Editing an antibody Fv against toxin ParE3

The target is toxin ParE3 from Caulobacter vibrioides.

Target sequence: MGRVIRTRPVSGDLDRVFRDVCENNGVKVASAQLNRIESVFHRLSAFPRLGRDRSDLRPGLRTFSVKPWQVLYRLNGEDVVILRILDGRMNLAAQLGKKT

Starting Fv, numbered sequentially along each chain: VH: EVQLVESGAEVKKPGSSVKVSCKASGGFLSFLMDSWVRQAPGQGLEWMGRIKRTSGTTRYAQKFQGRVTITADESTSTAYMELSSLRSEDTAVYYCARTFSSGKRLFILYWGQGTTVTVSS VL: QSALTQPASVSGSLGQSVTISCTGTSSDIGGGYPVSWYQQHPGKAPNLMIYDTSREPGVSNRFSGSKSGNTASLTISGLQAEDEADYYCSSRDSSGNLVFGGGTKLTVL

Computed backbone of the complex, before any changes:
Amino acid sequence: MGRVIRTRPVSGDLDRVFRDVCENNGVKVASAQLNRIESVFHRLSAFPRLGRDRSDLRPGLRTFSVKPWQVLYRLNGEDVVILRILDGRMNLAAQLGKKT
Amino acid sequence: EVQLVESGAEVKKPGSSVKVSCKASGGFLSFLMDSWVRQAPGQGLEWMGRIKRTSGTTRYAQKFQGRVTITADESTSTAYMELSSLRSEDTAVYYCARTFSSGKRLFILYWGQGTTVTVSS
Amino acid sequence: QSALTQPASVSGSLGQSVTISCTGTSSDIGGGYPVSWYQQHPGKAPNLMIYDTSREPGVSNRFSGSKSGNTASLTISGLQAEDEADYYCSSRDSSGNLVFGGGTKLTVL
């Protein structure tokens, strides 16, 4: 069972999820959603290939749905590297910021 | 959903110690801290301290420094607060509290039902 | 660590509005640390009502929170008998400690 490594943007992504949910549903619901997302990190450490292969978007990219969000990650040996937490109701390519 | 269940009421003599337990269920909460707040009869709420589950690190209010010890046992999902050298003014209801902490955010999500500790001779 | 200042009591008649103030310093509320509000009925544990301006599920829209400078305010409109309780504000100070106001007893006349 490998480690879960969170990249720097993940902290900001989780904060945005909290704020967005809290605005409409209060802090208990927001905290529960963070818990749902973080439990996925644990599942991915046990089963790293559980998410969908999205190499079509970026080489090595995998995604796992925690509706309405998507957990974007890649593998590094046994380790799971969490890249982003994005809104799954929107186009992932657009949310990844098409910088050239 | 998180429920906090505290241990039962206690009657203690001055100079003794009390250890209150708080069992909590729930998933992965990296933003979780276990805090303790007391309320003397007819008085306000008073923060005593907290423990971060992820690091095991503690912080205590200056008033209780040296007398309070807060611990957690992850295998049983239970936090503990021990207050030593009890005095009559330590008579209060002791609440455990699930605290959210991230950035500038610090607030109590859930409260236990309270444990009454009575210190009398 | 600073205590937050609340009036000891406020009162209002059924249907009226009341405001409970919570004043801190630049090291807590004035430093941009959001305020939480807890309601406590007699014999019960406190319960989170509002964090910053966000109401918890089941909290009536008659309750609203606001903040300006070093002061946060809880406003309760359309007072009802069930609103009679103690109300506490809380914030984080710059040292990372949780701080409480002294509490306000609301009496509904």

All structures and binding effects described here are computed predictions, not experimental findings.

Does the heavy-chain Ser30Lys/Arg105His candidate with light-chain Glu56Val bind better or worse than the starting design? Far worse; predicted binding drops sharply. Originally, heavy-chain Ser30 hydrogen-bonds to target Glu38, heavy-chain Arg105 forms a salt bridge with target Asp15, and light-chain Glu56 hydrogen-bonds to the target backbone at Val27 and Lys28. Losing these polar links may explain the drop, but the candidate cannot be placed reliably on the target.

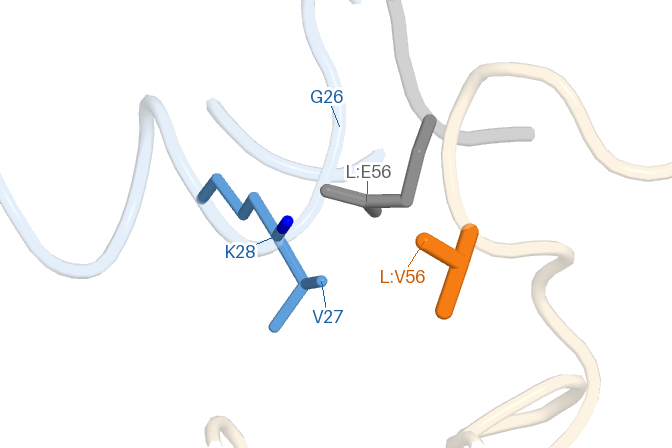
Light-chain Glu56Val, with the old side chain gray, the new one orange, and target Gly26, Val27 and Lys28 blue. These views use one predicted model apiece and draw its polar contacts as dashes; some don't hold up in repeat predictions, and the text doesn't count them.

Would heavy-chain Leu29Gln/Phe100Leu/Phe107Val help or hurt the interaction? Neither, really, in the prediction, so the starting design remains the current lead. Heavy-chain Gln29 rests against target Asn35 as leucine did. Heavy-chain Leu100 keeps target Phe18 but loses Leu34, while heavy-chain Val107 leaves target Phe18 and only grazes Val27. New contacts elsewhere, including light-chain Tyr51 against target Cys22, may offset the smaller side chains.

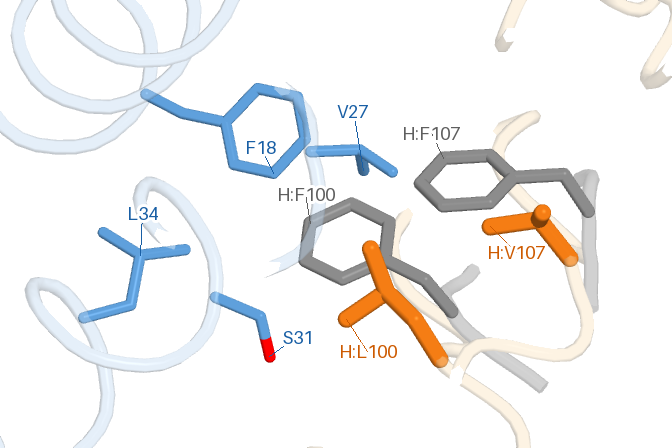
Heavy-chain Phe100Leu/Phe107Val with target Phe18, Val27, Ser31 and Leu34.

Does heavy-chain Thr54Gly with light-chain Pro34Ser weaken the interaction? Yes, the modelled interaction weakens greatly, and no dependable complex emerges. Neither original residue holds a steady contact with the target, so contacts do not explain this. Adding glycine and removing proline can both loosen a backbone, which might unsettle the binding loops.

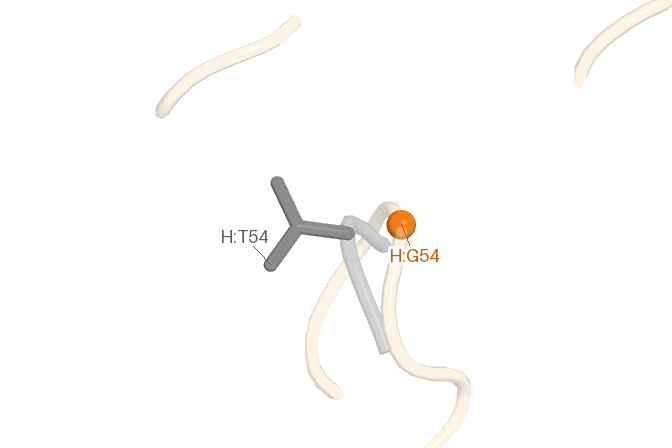
Heavy-chain Thr54Gly, with the old binder overlaid on the new pose and no target residue near enough to draw.

What does light-chain Tyr51Asn/Pro57Thr mean for binding? Greatly reduced predicted binding. In the current lead, light-chain framework residue Tyr51 lies against target Val27, and light-chain Pro57 brushes target Asn25 and Val29. The candidate's placement is uncertain, but a small polar asparagine would plausibly cover the hydrophobic valine poorly, and losing proline may alter the loop.

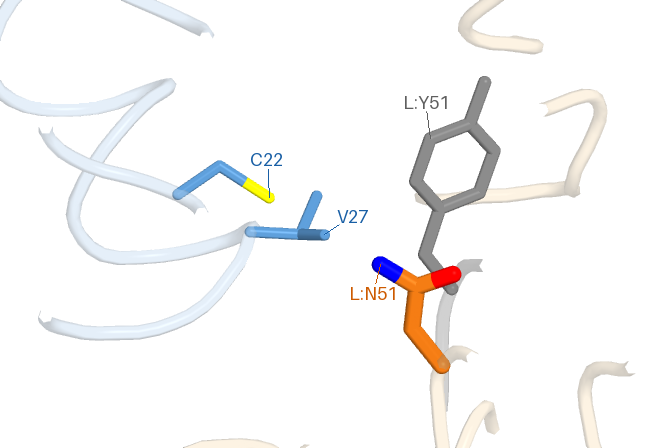
Light-chain Tyr51Asn with target Cys22 and Val27.

Is binding better or worse with heavy-chain Phe31Arg and light-chain Tyr33Ser? Much worse, according to the prediction. Heavy-chain Phe31 sits against target Leu34 and Glu38, whereas light-chain Tyr33 has no lasting target contact. Arginine could in principle pair with that glutamate, but no trustworthy binding arrangement appears. Either lost ring could matter, for covering the leucine or for supporting the antibody's loops.

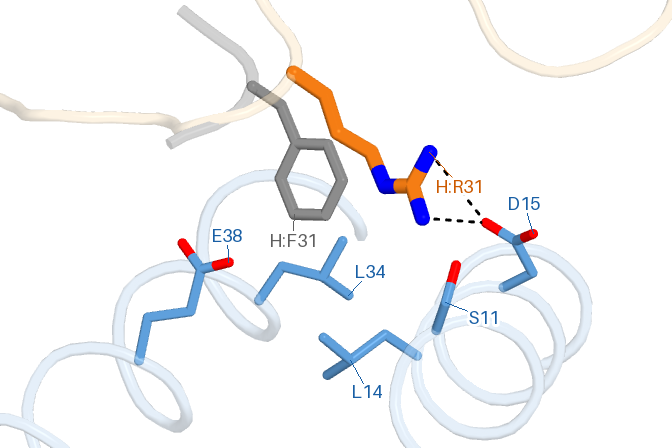
Heavy-chain Phe31Arg with target Ser11, Leu14, Asp15, Leu34 and Glu38.

Would heavy-chain Phe100Met/Arg105Met with light-chain Glu56Ile help or hurt? They are predicted to hurt badly, leaving the binding geometry unresolved. The heavy-chain edits remove a ring that meets target Phe18 and Leu34 and a charge that pairs with target Asp15. The light-chain edit removes a hydrogen-bond acceptor beside the target backbone. Hydrophobic side chains cannot supply those polar interactions, which may contribute.

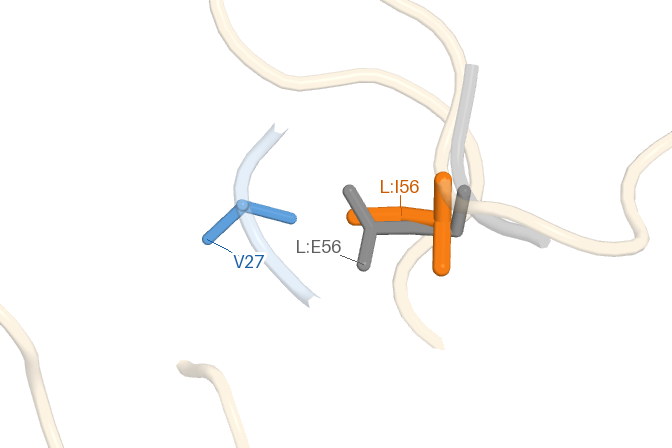
Light-chain Glu56Ile with target Val27, the old binder overlaid on the new pose.

Does heavy-chain Leu29Gln/Phe100Leu with light-chain Thr53Ser weaken the interaction? Yes, by a large predicted margin. Heavy-chain Gln29 still meets target Asn35, heavy-chain Leu100 keeps target Phe18 while trading Leu34 for Ser31, and light-chain position 53 stays off the interface. Heavy-chain Ser30 loses its hydrogen bonds to target Glu38, a possible cause. Both heavy-chain edits were tolerated alongside Phe107Val, so context seems to matter.

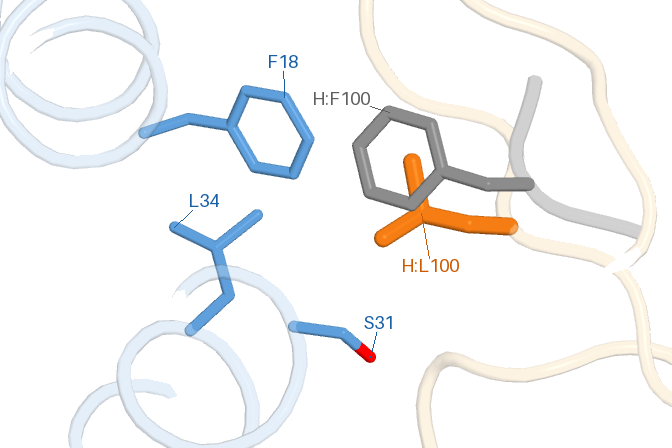
Heavy-chain Phe100Leu with target Phe18, Ser31 and Leu34.

What is the consequence of heavy-chain Arg105Met/Tyr110Gln? Much weaker computed binding. Heavy-chain Met105 retains contact with target Phe18 and avoids the like charge of target Arg19, but gives up the salt bridge to target Asp15. Heavy-chain Gln110 loses the tyrosine's contact with target Lys28, and heavy-chain Leu109 no longer rests on target Val27 and Lys28. These losses apparently outweigh any relief from repulsion.

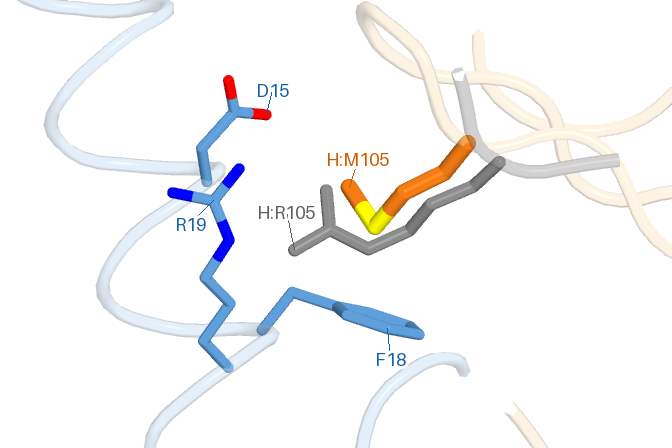
Heavy-chain Arg105Met with target Asp15, Phe18 and Arg19.

Does heavy-chain Gly27His/Phe107Val bind better or worse than the current lead? Slightly better in the prediction, and both edits are carried forward. Heavy-chain position 27 loses a faint contact with target Asn35. Heavy-chain Val107 only skims target Val27, where phenylalanine covered both Val27 and Phe18. Meanwhile, light-chain Tyr51 gains target Phe18 and Cys22. The benefit may be indirect, with the smaller valine letting neighbors settle against the helix, though neither edit is tested alone.

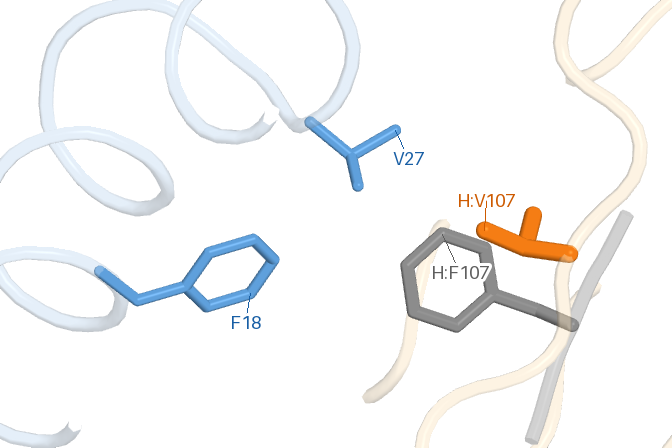
Heavy-chain Phe107Val with target Phe18 and Val27.

Would heavy-chain Leu29Ala/Phe31His help or hurt? Help; predicted binding improves, and this becomes the current lead. Heavy-chain Ala29 meets target Asn35, which the leucine had ceased to touch steadily. Heavy-chain Phe31 had been resting on target Ser31 and Asn35; histidine lies against target Leu34 and Asn35 and hydrogen-bonds to the side chain and backbone of target Ser31. A polar ring seems suited to this partly polar surface, although alanine may share the credit.

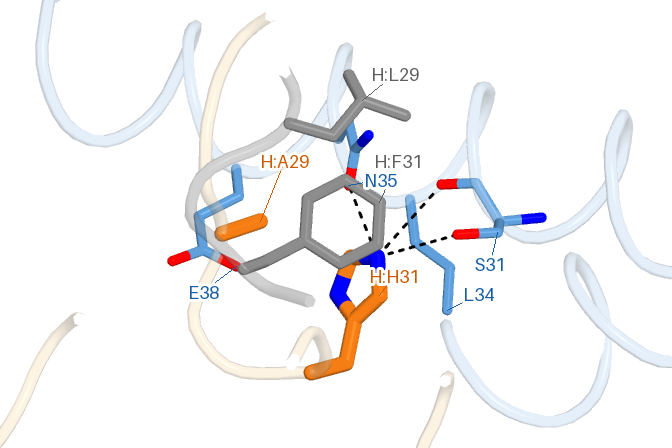
Heavy-chain Leu29Ala/Phe31His with target Ser31, Leu34, Asn35 and Glu38, the old binder overlaid on the new pose.

Does heavy-chain Leu32Ile/Lys52Arg/Phe100Leu weaken the interaction? Yes, it is predicted to. Heavy-chain position 32 still only grazes target Ser31, and heavy-chain position 52 remains out of steady contact. Heavy-chain Leu100 holds target Phe18 and Ser31 but no longer reaches Leu34. Light-chain Tyr51 also loses target Phe18, and light-chain Ser54 loses target Cys22. Thinner coverage of this hydrophobic surface is a plausible cause.

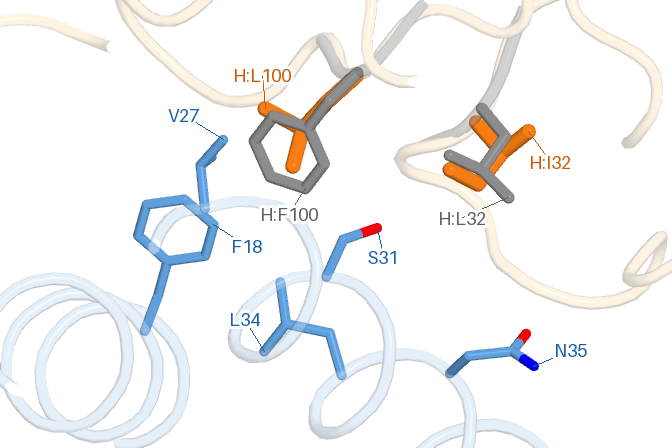
Heavy-chain Leu32Ile/Phe100Leu with target Phe18, Val27, Ser31, Leu34 and Asn35.

What does heavy-chain Phe100Leu/Ser102Phe with light-chain Thr53Ser do to binding? It enhances predicted binding, and all three edits enter the current lead. Heavy-chain Ser102 had no steady contact, whereas phenylalanine reaches target Leu14, Asp15, Phe18 and Leu34. Heavy-chain Leu100 again gives up target Leu34, but the new ring now covers it. Light-chain Ser53 remains off the interface. Filling this largely hydrophobic patch is the likeliest explanation, though the edits arrive together.

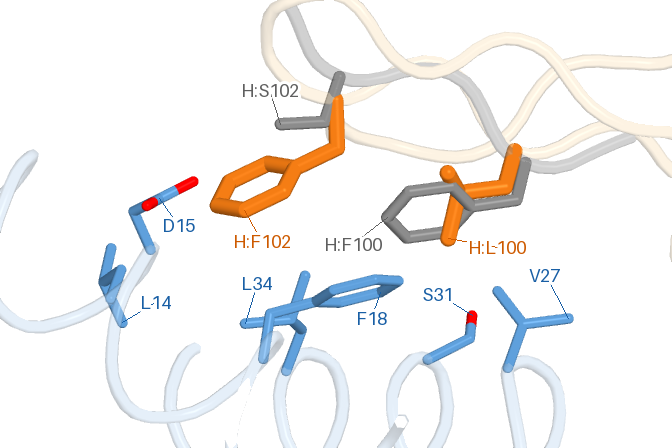
Heavy-chain Phe100Leu/Ser102Phe with target Leu14, Asp15, Phe18, Val27, Ser31 and Leu34.

Is heavy-chain Phe102Ser/Val107Phe better or worse than the current lead? Far worse, as modelled, with no reliable placement on the target. The first edit removes the ring covering target Leu14, Asp15, Phe18 and Leu34, and the second restores bulk where valine just brushed target Val27. A ring at heavy-chain position 107 apparently cannot stand in for one at 102 in this design.

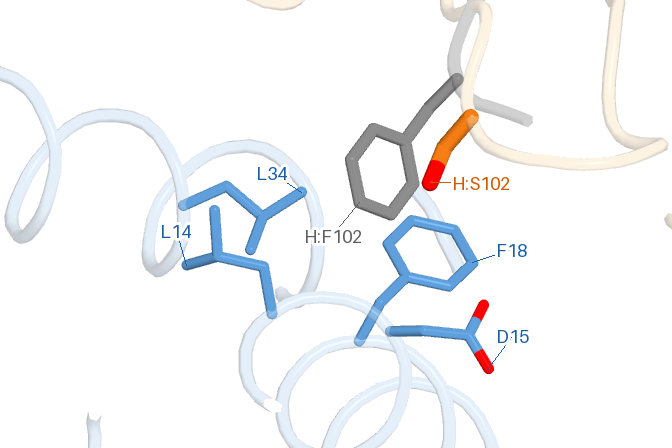
Heavy-chain Phe102Ser with target Leu14, Asp15, Phe18 and Leu34.

Would heavy-chain Tyr110Glu with light-chain Glu56Gln help or hurt? Hurt; expected binding falls. Despite its complementary charge, heavy-chain Glu110 scarcely reaches target Lys28, which tyrosine lay against. Light-chain Gln56 keeps the hydrogen bond to the backbone of target Val27, but loses the one to Lys28 and the close fit along target Gly26 to Lys28. Heavy-chain His31 also changes hydrogen-bond partners, so the cost may be spread across the interface.

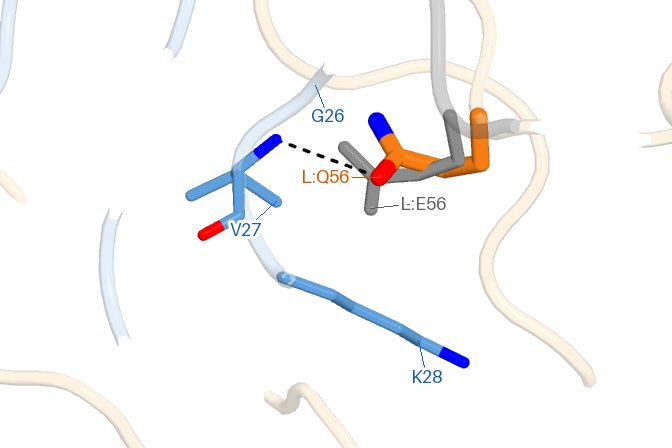
Light-chain Glu56Gln with target Gly26, Val27 and Lys28.

Does light-chain Glu56Val/Pro57Met weaken the interaction? Yes, the computed interaction weakens. Light-chain Val56 touches only target Lys28, and its side chain cannot accept the backbone hydrogen bonds that glutamate did. Light-chain Met57 brushes target Asn25 and Val29 just as proline did. Glutamate probably suits this spot because target Val27 and Lys28 begin a helix, where exposed backbone NH groups favor a negatively charged acceptor.

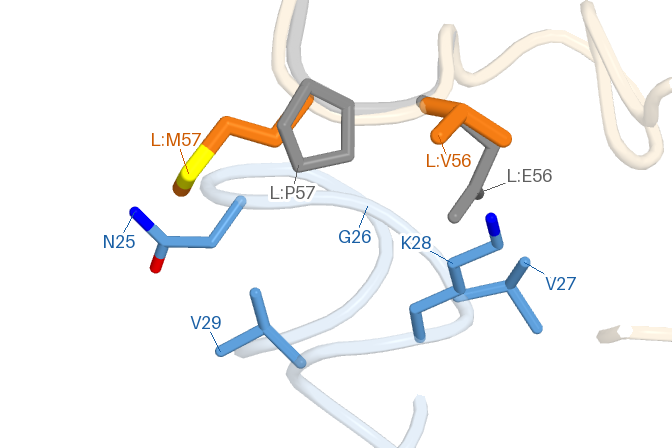
Light-chain Glu56Val/Pro57Met with target Asn25, Gly26, Val27, Lys28 and Val29.

What follows from heavy-chain His31Phe/Phe102Ser with light-chain Glu56Gln? Sharply reduced predicted binding. Heavy-chain Phe31 touches target Ser31, Leu34 and Glu38 but lacks histidine's hydrogen bonds to target Ser31 and Asn35. Heavy-chain Ser102 vacates the hydrophobic patch. Light-chain Gln56 preserves the hydrogen bonds to the target backbone but loses its packing there, and light-chain Ser54 releases target Cys22. Any of these losses could contribute.

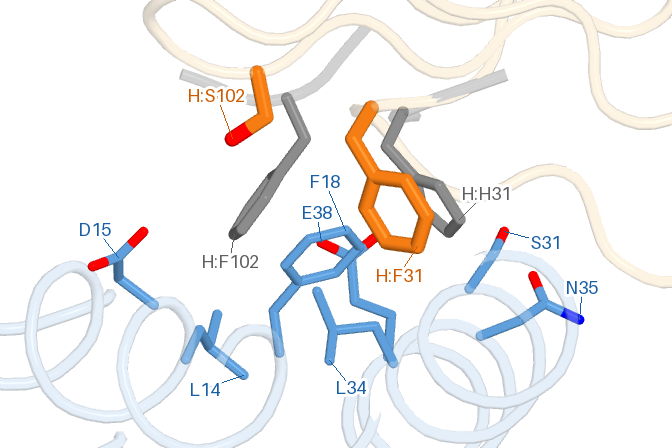
Heavy-chain His31Phe/Phe102Ser with target Leu14, Asp15, Phe18, Ser31, Leu34, Asn35 and Glu38.

Does heavy-chain Ala29Val/Ser30Tyr bind better or worse? Neither; predicted binding is about the same, and the current lead stays. Heavy-chain Val29 sits more fully against target Asn35 than alanine did. Heavy-chain Tyr30 exchanges serine's hydrogen bonds to target Glu38 for a backbone hydrogen bond to target Asn35 and packing along Asn35, Glu38 and Ser39. Heavy-chain His31 shifts its hydrogen bonding from target Ser31 and Asn35 to Glu38. Gains and losses appear to cancel.

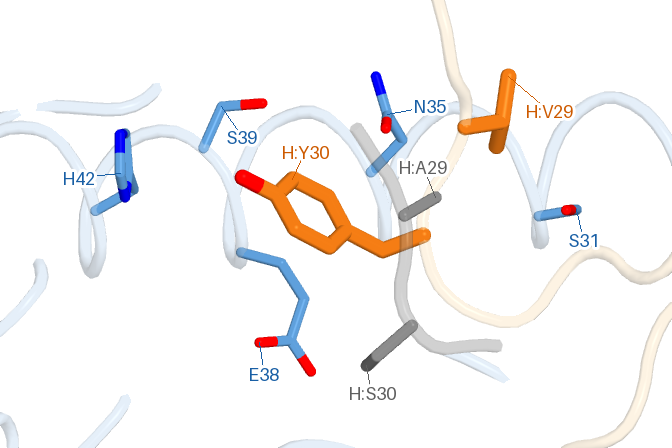
Heavy-chain Ala29Val/Ser30Tyr with target Ser31, Asn35, Glu38, Ser39 and His42, the old binder overlaid on the new pose.

Which design comes out best overall? The one carrying heavy-chain Gly27His/Leu29Ala/Phe31His/Phe100Leu/Ser102Phe/Phe107Val and light-chain Thr53Ser. It is predicted to bind far better than the starting design, with a confidently modelled interface.

Final sequence: VH: EVQLVESGAEVKKPGSSVKVSCKASGHFASHLMDSWVRQAPGQGLEWMGRIKRTSGTTRYAQKFQGRVTITADESTSTAYMELSSLRSEDTAVYYCARTLSFGKRLVILYWGQGTTVTVSS VL: QSALTQPASVSGSLGQSVTISCTGTSSDIGGGYPVSWYQQHPGKAPNLMIYDSSREPGVSNRFSGSKSGNTASLTISGLQAEDEADYYCSSRDSSGNLVFGGGTKLTVL

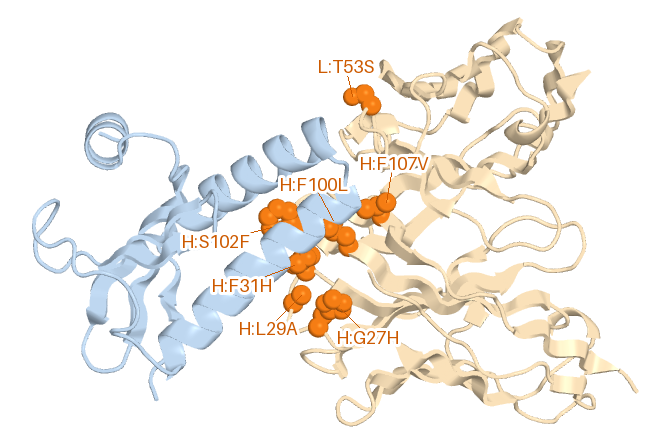
The whole final complex, with the target pale blue, the binder pale orange and side chains that differ from the start as orange spheres.

What does ParE3 want from a binder? The predictions favor hydrophobic cover over target Leu14, Phe18 and Leu34, supplied by an aromatic ring at heavy-chain position 102, with leucine sufficient at 100 beside it and a compact valine at 107. Along target Ser31 to Glu38, they favor a hydrogen-bonding histidine at heavy-chain position 31, while heavy-chain Ala29 and Ser30 can give way together to valine and tyrosine.

They also favor keeping a positive charge at heavy-chain position 105 opposite target Asp15, and glutamate at light-chain position 56 against the backbone of target Val27 and Lys28. Heavy-chain Leu109 and Tyr110 and light-chain Tyr51 add hydrophobic and aromatic packing around that helix end, while the small, polar light-chain Ser54 hydrogen-bonds to the backbone of target Cys22.

The predictions argue against replacing either charged anchor, stripping the rings from heavy-chain positions 102 and 110 or light-chain position 51, and assuming that loop residues without target contacts are free to change. Every candidate combines edits, so these preferences for individual positions remain inferences.